Designing a minibinder against a transthyretin-like protein from Strongyloidea

Target sequence, possibly one domain of the protein: MIRLFVIVSILFMGAAFRDQSIAVKGRLICGAKPATDVLLKLWDEDIAWPDPHDLLDQSYSNSSGEFHLTGATREFTAMEPVLSIYHDCNDGIKSGMRKLSFGLPDQYITAGLTPAKVADIGVINLELSYKEEERVDVYEEIAIEKEFILFSDRLK

Starting binder, 66 residues: MIYIKVDKDGNLYYKALVYDKDGKELPADQIVIVPKDPDKKKTYARITDKDGKVVADDKNPFLLLQ

Folding the sequences together gives this model.
Amino acid sequence: MIRLFVIVSILFMGAAFRDQSIAVKGRLICGAKPATDVLLKLWDEDIAWPDPHDLLDQSYSNSSGEFHLTGATREFTAMEPVLSIYHDCNDGIKSGMRKLSFGLPDQYITAGLTPAKVADIGVINLELSYKEEERVDVYEEIAIEKEFILFSDRLK
Amino acid sequence: MIYIKVDKDGNLYYKALVYDKDGKELPADQIVIVPKDPDKKKTYARITDKDGKVVADDKNPFLLLQ
């Protein structure tokens, strides 16, 4: 009887865990020029879990404005991937940065830790103003995380 | 936040209200990201207004290739 309950529990837990991955790419422009050195972060936003925002990857756009991010998780719930773009294109002398976020389609989530396909979101002109964009304080979202990573590396 | 979706033909698309650098609202209702054609080697946006009229595409890409 105890072995039957353990076997059922193991099978049930195994069915609940998901290895999930996603890849996203595209190109950023600021008007007629590539948007270079633009910070991008790939998040898993699971509102059903106590810690809803997991950073899966971060990168900077290259000299052509191109980016490619890949993330993977193992969790009970379906991944909710979000790409956030932090930039100051057409921003003048304002404090903080403009944040533009895209929820990525679940059709591009691969079962397993290696993405089978890449979501190509095309060319995004950051010079335009998007109704859905936000303004974020660099010190509260960007600078603090970056400082923590650099500090941790130095202690090794 | 802008949610990217997949249409019946497999194209990525999203809806967004956008303003140009002068604050003029662009007549965009839906932005379709056309997947890379191996023969053409590009991905581009096709933009339609609320009536379904195409107002930008790969030949007139005023929103994305300025």

The site has two main parts. In one, binder I2 and I4 form backbone hydrogen bonds with the target strand spanning S101 to G103, and binder side chains cover the hydrophobic target residues F102, P105, Y108 and I121. In the other, the binder's second strand pairs with the target loop from S129 to K131.

All structures and binding effects here are computed, and confirming them would take experiments. Each trial compares a mutated binder with the baseline, the best design so far, and its mutations carry forward only if predicted binding improves.

Trial 1. What is your call on Y19→T/V32→T/D37→N: keep, cut or indifferent?

Prediction: Indifferent; binding is flat. On the binder's second strand, T19 gives up tyrosine's packing against target S129 but retains the backbone hydrogen bond, which needs no particular side chain. Binder positions 32 and 37 make no lasting contact before or after.

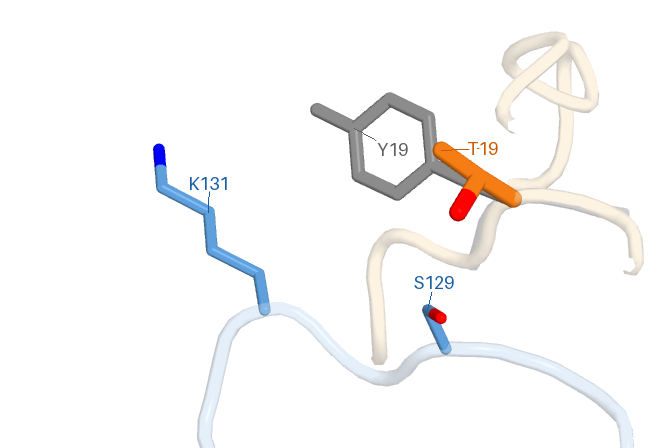
Y19→T beside target S129 and K131, with the old side chain gray, the new one orange and target residues blue. Here and below, any dashes link polar atoms that lie close in one sampled model; some don't hold up in repeat predictions, and the text doesn't count them.

Trial 2. What is I4→K/L17→V/L26→D/I33→M likely to do to binding?

Prediction: Likely diminish it greatly. The variant cannot be placed reliably on the target. In the baseline, binder I4 lies against target F102, P105 and I121, where burying a charged lysine is plausibly costly. However, binder L17, L26 and I33 also meet the target, at K131, lightly at L128, and at I121, so the cause may be shared.

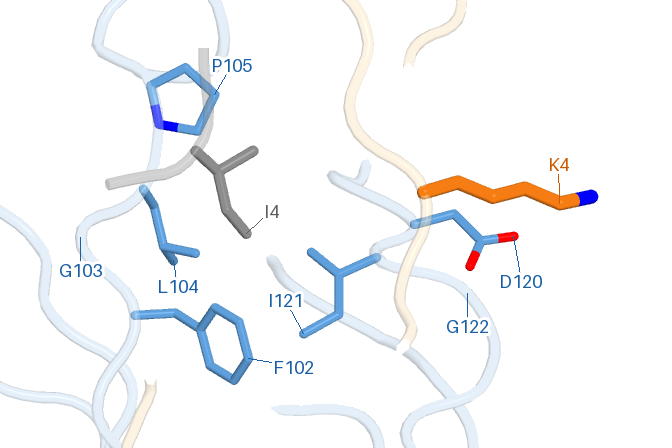
I4→K laid onto the baseline's pose, near target F102, P105 and I121.

Trial 3. If V6→T/L17→K/Y19→F/L63→P were the only difference from the baseline, would binding remain the same?

Prediction: Yes, about the same. Binder K17 and F19 preserve the backbone pairing with target K131 and S129, and F19 adds packing on K131. That may offset binder T6, which keeps target Q107 but lets go of P105 and Y108. Binder position 63 stays off the interface.

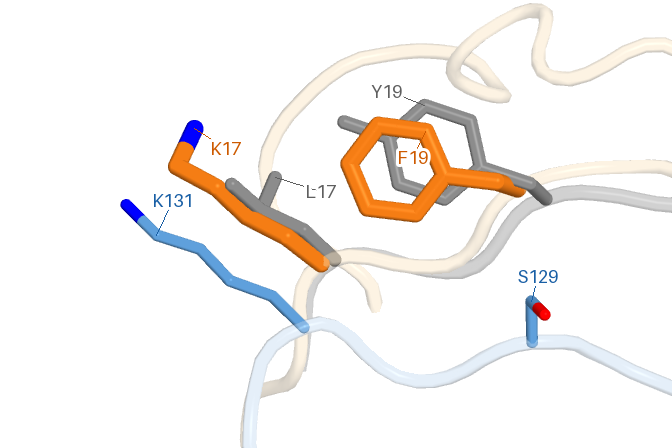
L17→K/Y19→F beside target S129 and K131.

Trial 4. Does the Y19→T/P27→I variant show enhanced affinity over the baseline?

Prediction: Yes, enhanced, and it becomes the baseline. The local contacts do not explain why: binder T19 again keeps only its backbone bond to target S129, and position 27 has no steady contact. Replacing proline may help the binder's third strand form. Elsewhere, binder M1, I2 and L12 pick up contacts with target E132, Y130 and D120 respectively, while binder T43 leaves D120.

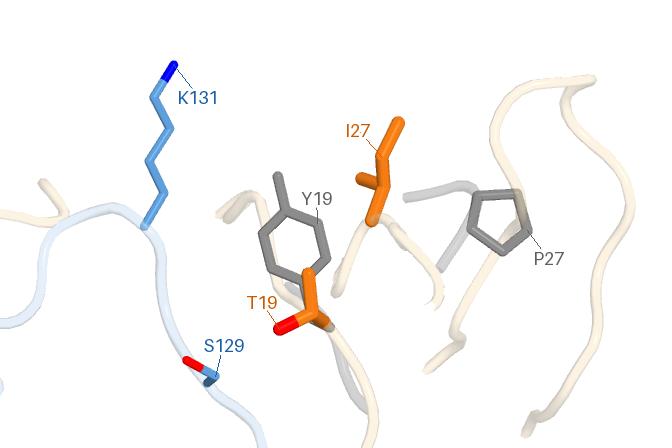
Y19→T/P27→I, shown with target S129 and K131.

Trial 5. Should V18→L/T19→M/L65→Y/Q66→N be considered a gain-of-binding variant?

Prediction: No, it loses binding. Binder V18 fits against target L128, S129 and Y130, whereas the longer leucine misses S129, perhaps suiting this loop less well. Binder M19 keeps its backbone bond. In the binder's tail, Y65 settles against target E127 while N66 loses a faint contact with it.

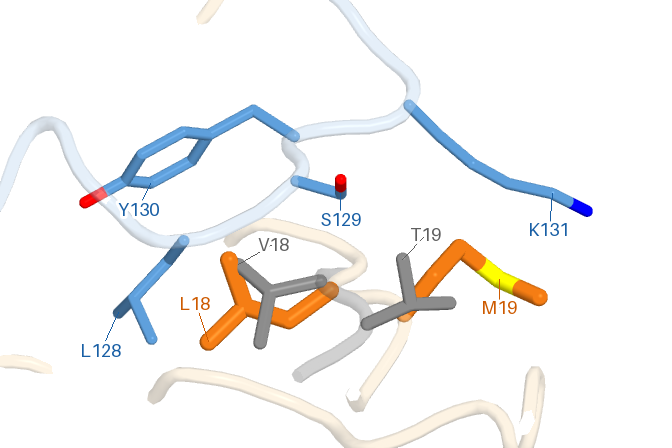
V18→L/T19→M along target L128 to K131.

Trial 6. Make a call on I2→L/A16→I/V32→I: keep, cut or indifferent?

Prediction: Cut; binding worsens. The contacts offer little explanation. Binder L2 keeps the backbone bonds to target S101 and G103 but trades Y130 for E132. Binder I16 still meets target Y130, and binder I32 reaches target G122 as well as I121.

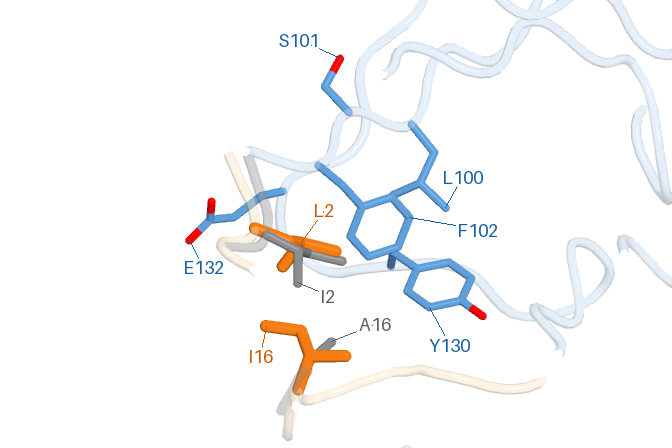
I2→L/A16→I near target S101, F102, Y130 and E132.

Trial 7. How is L17→I/D29→E/V32→T/F62→Y likely to affect binding?

Prediction: Likely enhance it, so all four mutations carry forward. Threonine resembles valine in shape but has a hydroxyl, and on the binder's third strand T32 hydrogen-bonds to the backbone of target I121 while packing from D120 to G122. Binder Y62 gains target L128, binder I17 keeps its hold on target K131, and E29 makes no steady contact. T32 is a plausible contributor, though it is not tested alone.

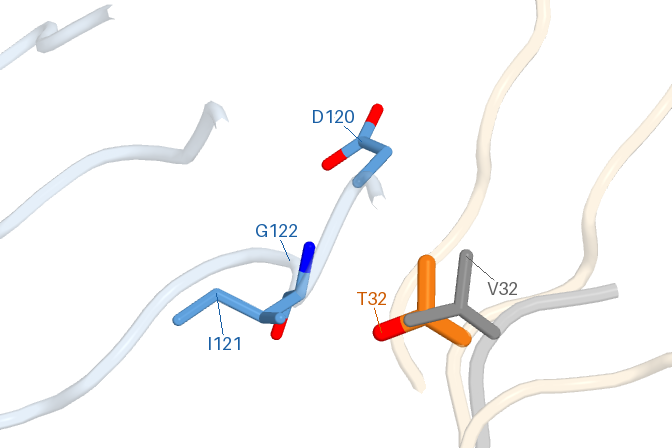
V32→T beside target D120, I121 and G122.

Trial 8. With M1→I/A16→S/T32→V/L64→V as the only change to the baseline, would binding stay the same?

Prediction: No, it would decrease. Binder V32 lacks threonine's bond to the target I121 backbone. Binder I1 loses target G103 and a backbone bond to E132, binder S16 exchanges packing on target Y130 for a hydrogen bond to E132, and binder V64 leaves target E127. Any of these losses could contribute.

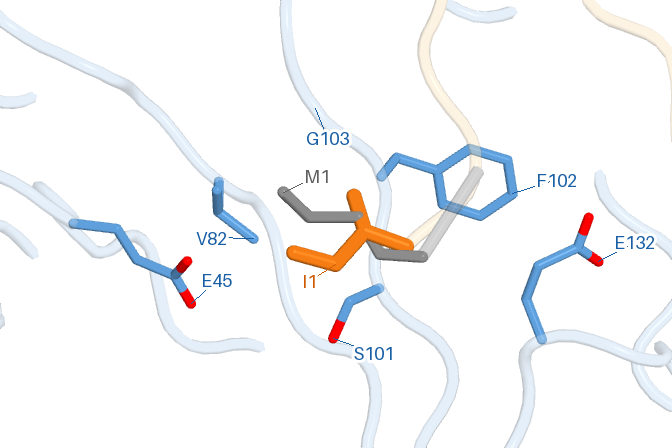
M1→I near target V82, S101, F102, G103 and E132.

Trial 9. Does Y14→L/E25→D enhance affinity over the baseline?

Prediction: No, affinity is greatly diminished. Binder D25 preserves the salt bridge to target K131, which points suspicion at position 14 on the second strand. There, tyrosine rests against target F102, while leucine only grazes target I124. Binder I2 also loses its backbone bond to target S101, suggesting that the strand pairing is disturbed.

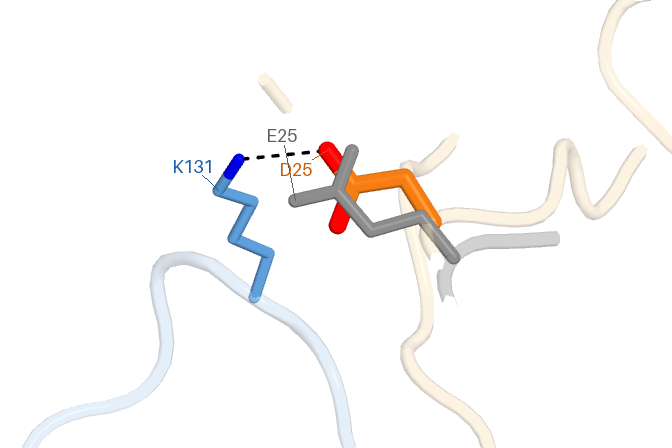
E25→D beside target K131.

Trial 10. Does L12→Q/L64→F count as a gain-of-binding variant?

Prediction: No, it loses binding. Binder L12 covers target Y108 and A119 to I121. Glutamine instead hydrogen-bonds to Y108 and the D120 backbone, which may not repay the lost hydrophobic packing. Binder position 64 shifts from target E127 to L128, and binder Q30 and T32 lose bonds to the target backbone.

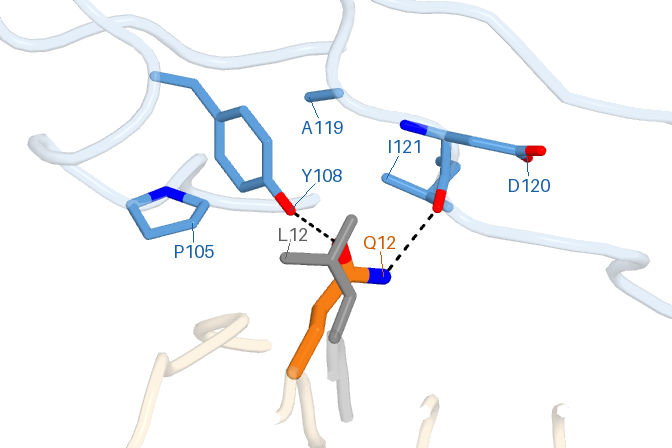
L12→Q near target Y108, A119, D120 and I121.

Trial 11. Keep, cut or indifferent: what is your call on V6→F/E25→L/Q30→M/I47→L?

Prediction: Cut; binding worsens sharply. No trustworthy bound arrangement emerges, so only the old contacts offer clues. Binder L25 cannot form the salt bridge to target K131, and M30 lacks the amide of Q30, which bonds to the target V123 backbone. Binder F6 may also crowd target P105, Q107 and Y108, although size alone is an uncertain explanation. Binder I47 only brushes target L128.

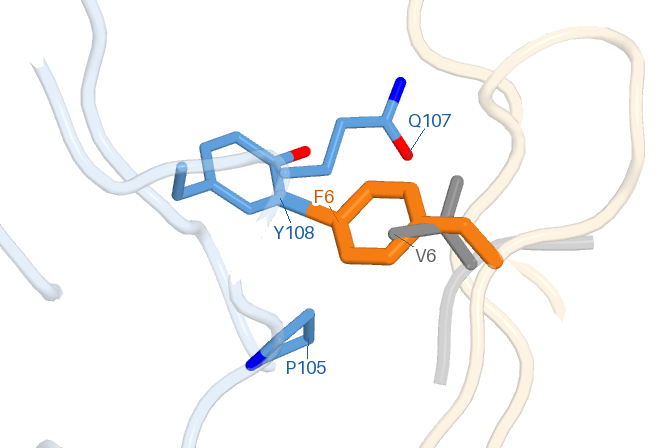
V6→F, shown with target P105, Q107 and Y108.

Trial 12. What is T19→Y/V34→G/L63→S likely to do to binding?

Prediction: Likely enhance it, and this is the new baseline. The restored binder Y19 lays its ring against target S129 and K131 while retaining the backbone bond. Binder G34 has no steady contact, and S63 just grazes target E127. The ring may help, but Y19→T appears earlier without a predicted loss, so the two loop mutations may matter too.

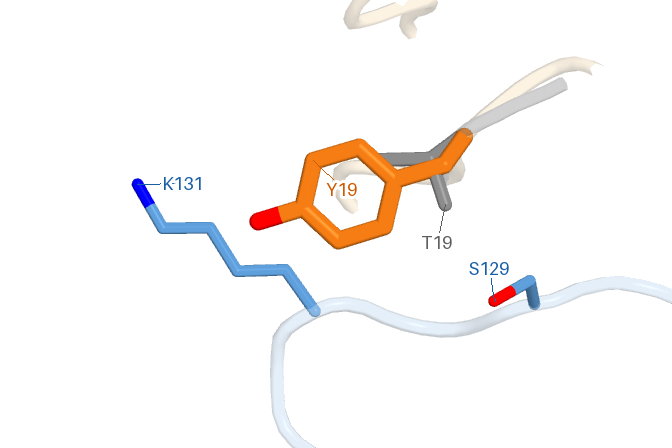
T19→Y beside target S129 and K131.

Trial 13. If only Y3→D/Y19→K/I33→D separated a variant from the baseline, would binding remain the same?

Prediction: No, it would decrease. Binder K19 keeps the backbone bond but loses the ring's packing and brings a positive charge near target K131. Binder D3 and D33 have little or no contact, like the residues they replace. Neighbouring T32, however, loses its grip on target D120 and I121, perhaps because an added acid is unwelcome near D120.

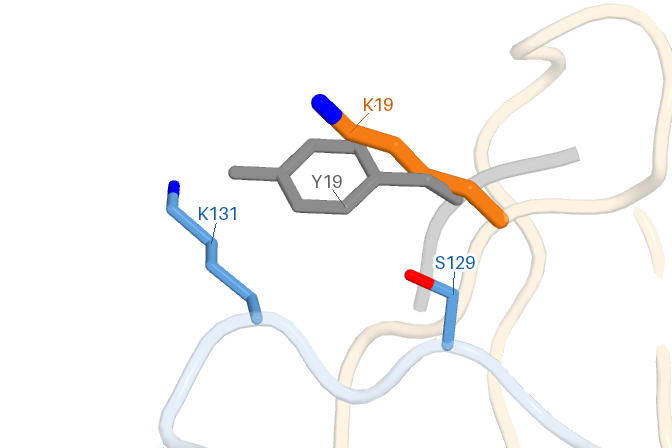
Y19→K beside target S129 and K131.

Trial 14. Does the Y14→I/T32→I variant show higher affinity than the baseline?

Prediction: No, comparable, so the baseline stands. Binder position 14 moves from target F102 to I121, and binder I32 packs against I121 without threonine's hydrogen bonds. Hydrophobic contact around I121 may compensate, which suggests that neither the ring at 14 nor the hydroxyl at 32 is indispensable.

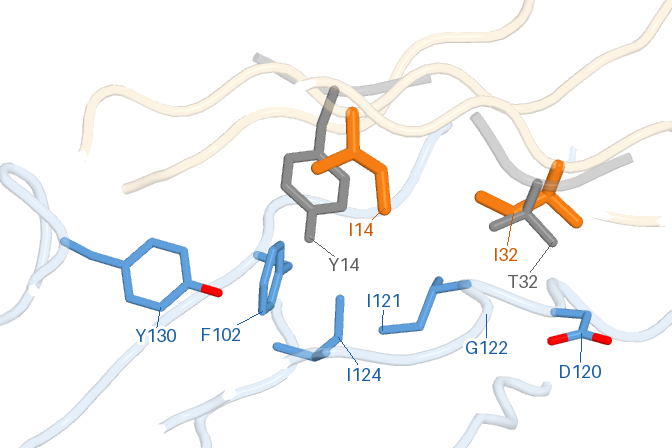
Y14→I/T32→I near target F102, D120, I121 and G122.

Trial 15. Should V18→F/E25→M be considered a gain-of-binding variant?

Prediction: No, it loses binding heavily. Uncharged binder M25 gives up the salt bridge to target K131. Binder F18 retains target L128 and Y130 but misses S129, as leucine does there. Binder Y19, Q30 and T32 lose contacts too, so the bulkier side chain may be displacing its surroundings, though the two mutations cannot be separated.

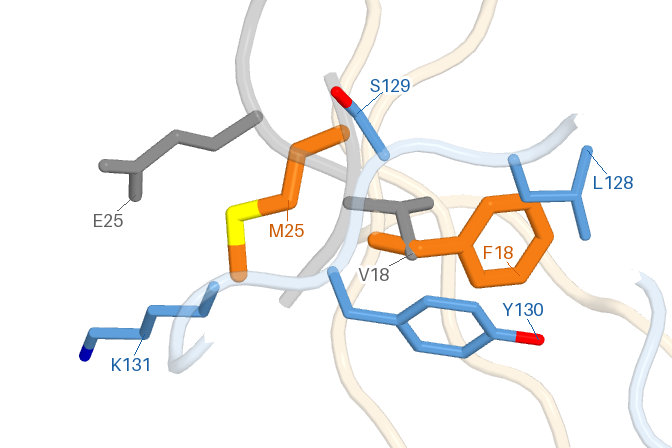
V18→F/E25→M along target L128 to K131.

Trial 16. What is your call on I2→Q/I4→L/Q66→R: keep, cut or indifferent?

Prediction: Cut; binding worsens. The backbone pairing survives, but binder Q2 loses target Y130 and binder L4 loses target P105, hinting that shape matters even between leucine and isoleucine. Binder R66 only skims target E127. The salt bridge from binder E25 to target K131 also disappears.

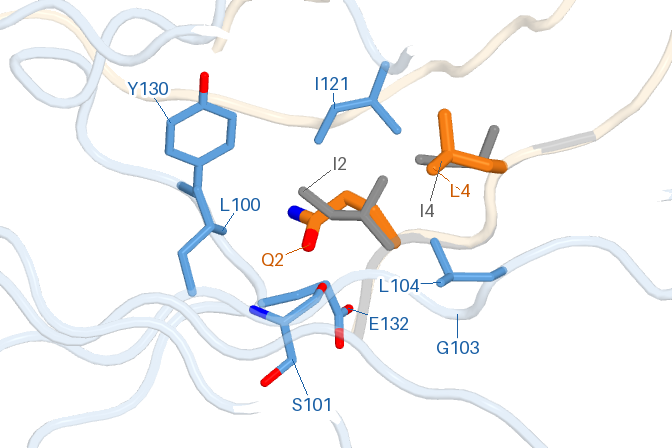
I2→Q/I4→L near target S101, G103, I121, Y130 and E132.

Trial 17. What effect is I4→V/Y19→Q/Q30→W likely to have on binding?

Prediction: Likely diminish it. Binder V4 keeps isoleucine's partners, whereas Q19 loses the packing on target S129 and K131. Binder W30 keeps the bond to target V123 and reaches I124 and Y130, but both it and binder T32 lose their bonds to the target I121 backbone. The added packing apparently fails to cover the losses.

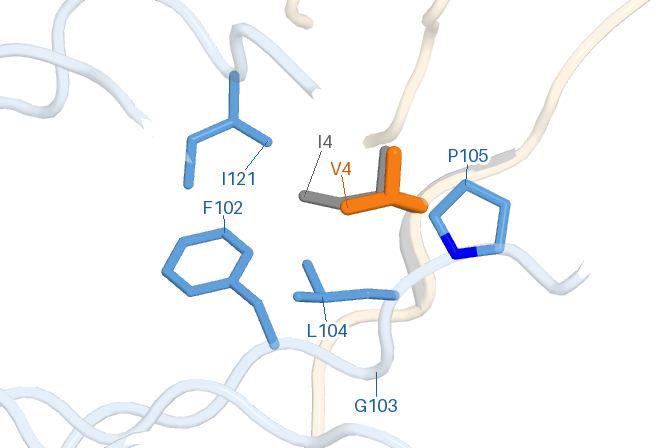
I4→V near target F102, G103, P105 and I121.

Trial 18. If I2→Q/V6→Y/L12→W were the only difference from the baseline, would binding hold steady?

Prediction: Yes, it would stay about the same, so the baseline is unchanged. Binder Q2 keeps its backbone bonds. Binder Y6 trades packing on target Q107 and Y108 for hydrogen bonds to D106, while binder W12 spreads over target P105, Y108, D120 and I121 and bonds to Y108. These gains may be balanced by contacts lost at binder M1.

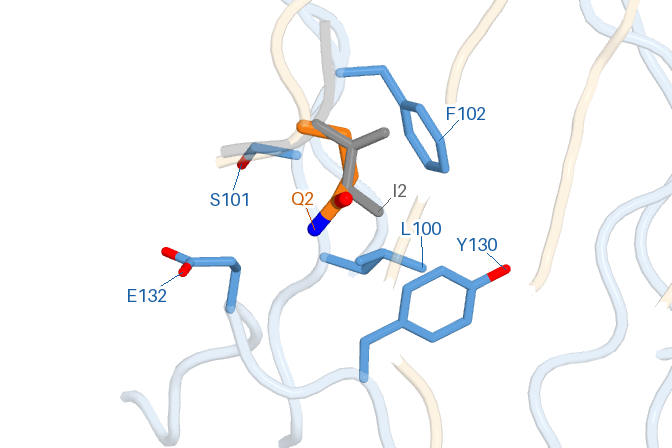
I2→Q near target S101, F102, Y130 and E132.

Trial 19. Does T32→L/K42→G/L65→Q show enhanced affinity over the baseline?

Prediction: No, diminished. Binder L32 still touches target D120 and I121 but cannot make threonine's hydrogen bonds. Isoleucine lacks them too in trial 14, so their loss is probably not the whole story. Binder Q65 also leaves target E127, and binder G42 drops a marginal contact with target D120 and may loosen its loop.

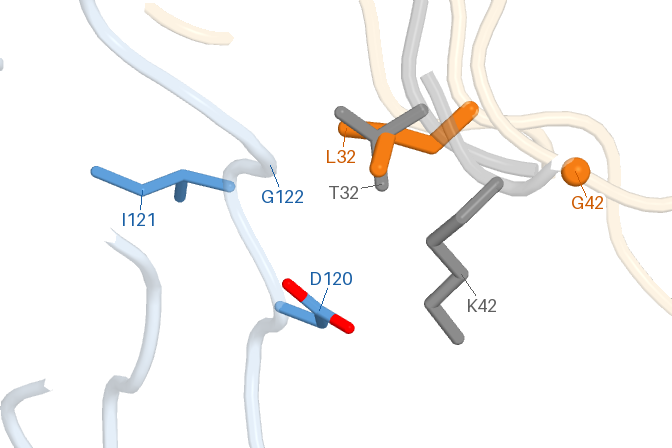
T32→L/K42→G, shown with target D120, I121 and G122.

The best design is the one from trial 12, which is predicted to bind far better than the start, with a confidently modelled interface. It carries L17→I/P27→I/D29→E/V32→T/V34→G/F62→Y/L63→S, and position 19 is back to its original tyrosine.

Final binder: MIYIKVDKDGNLYYKAIVYDKDGKELIAEQITIGPKDPDKKKTYARITDKDGKVVADDKNPYSLLQ

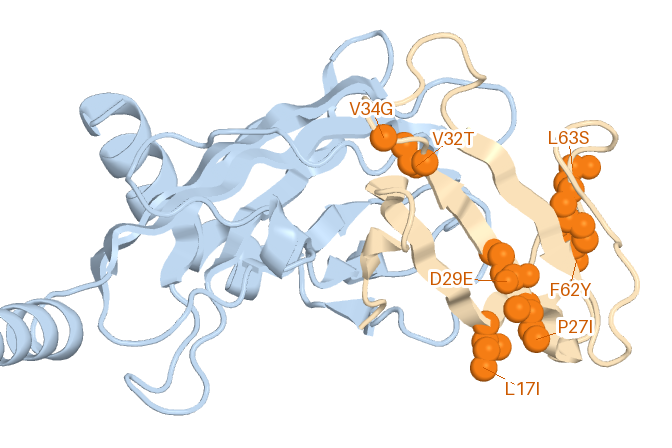
The final complex, with the target pale blue, the binder pale orange and side chains that differ from the start as orange spheres.

What does this target want? Every trial combines mutations, so preferences at single positions are inferences. The predictions favor two stretches of backbone pairing: binder I2 and I4 with target S101 and G103, and binder I17 and Y19 with target K131 and S129. They also favor hydrophobic side chains at binder positions 1, 2, 4, 6, 12 and 14, covering target F102, P105, Y108 and I121. Isoleucine suits position 4, while binder Q2, Y6, W12 and I14 are tolerated in particular combinations.

Along the target's L128 to K131 loop, the predictions favor a compact valine at binder position 18 and an acid at 25 to pair with K131. Tyrosine at 19 adds packing, though that position is more forgiving. Binder Q30 and T32 supply hydrogen bonds to the target backbone from I121 to V123, with isoleucine a possible alternative at 32.

The choices to avoid are those that accompany predicted losses: a charge at binder position 4, glutamine at 12, leucine at 14, extra bulk at 18 and an uncharged side chain at 25.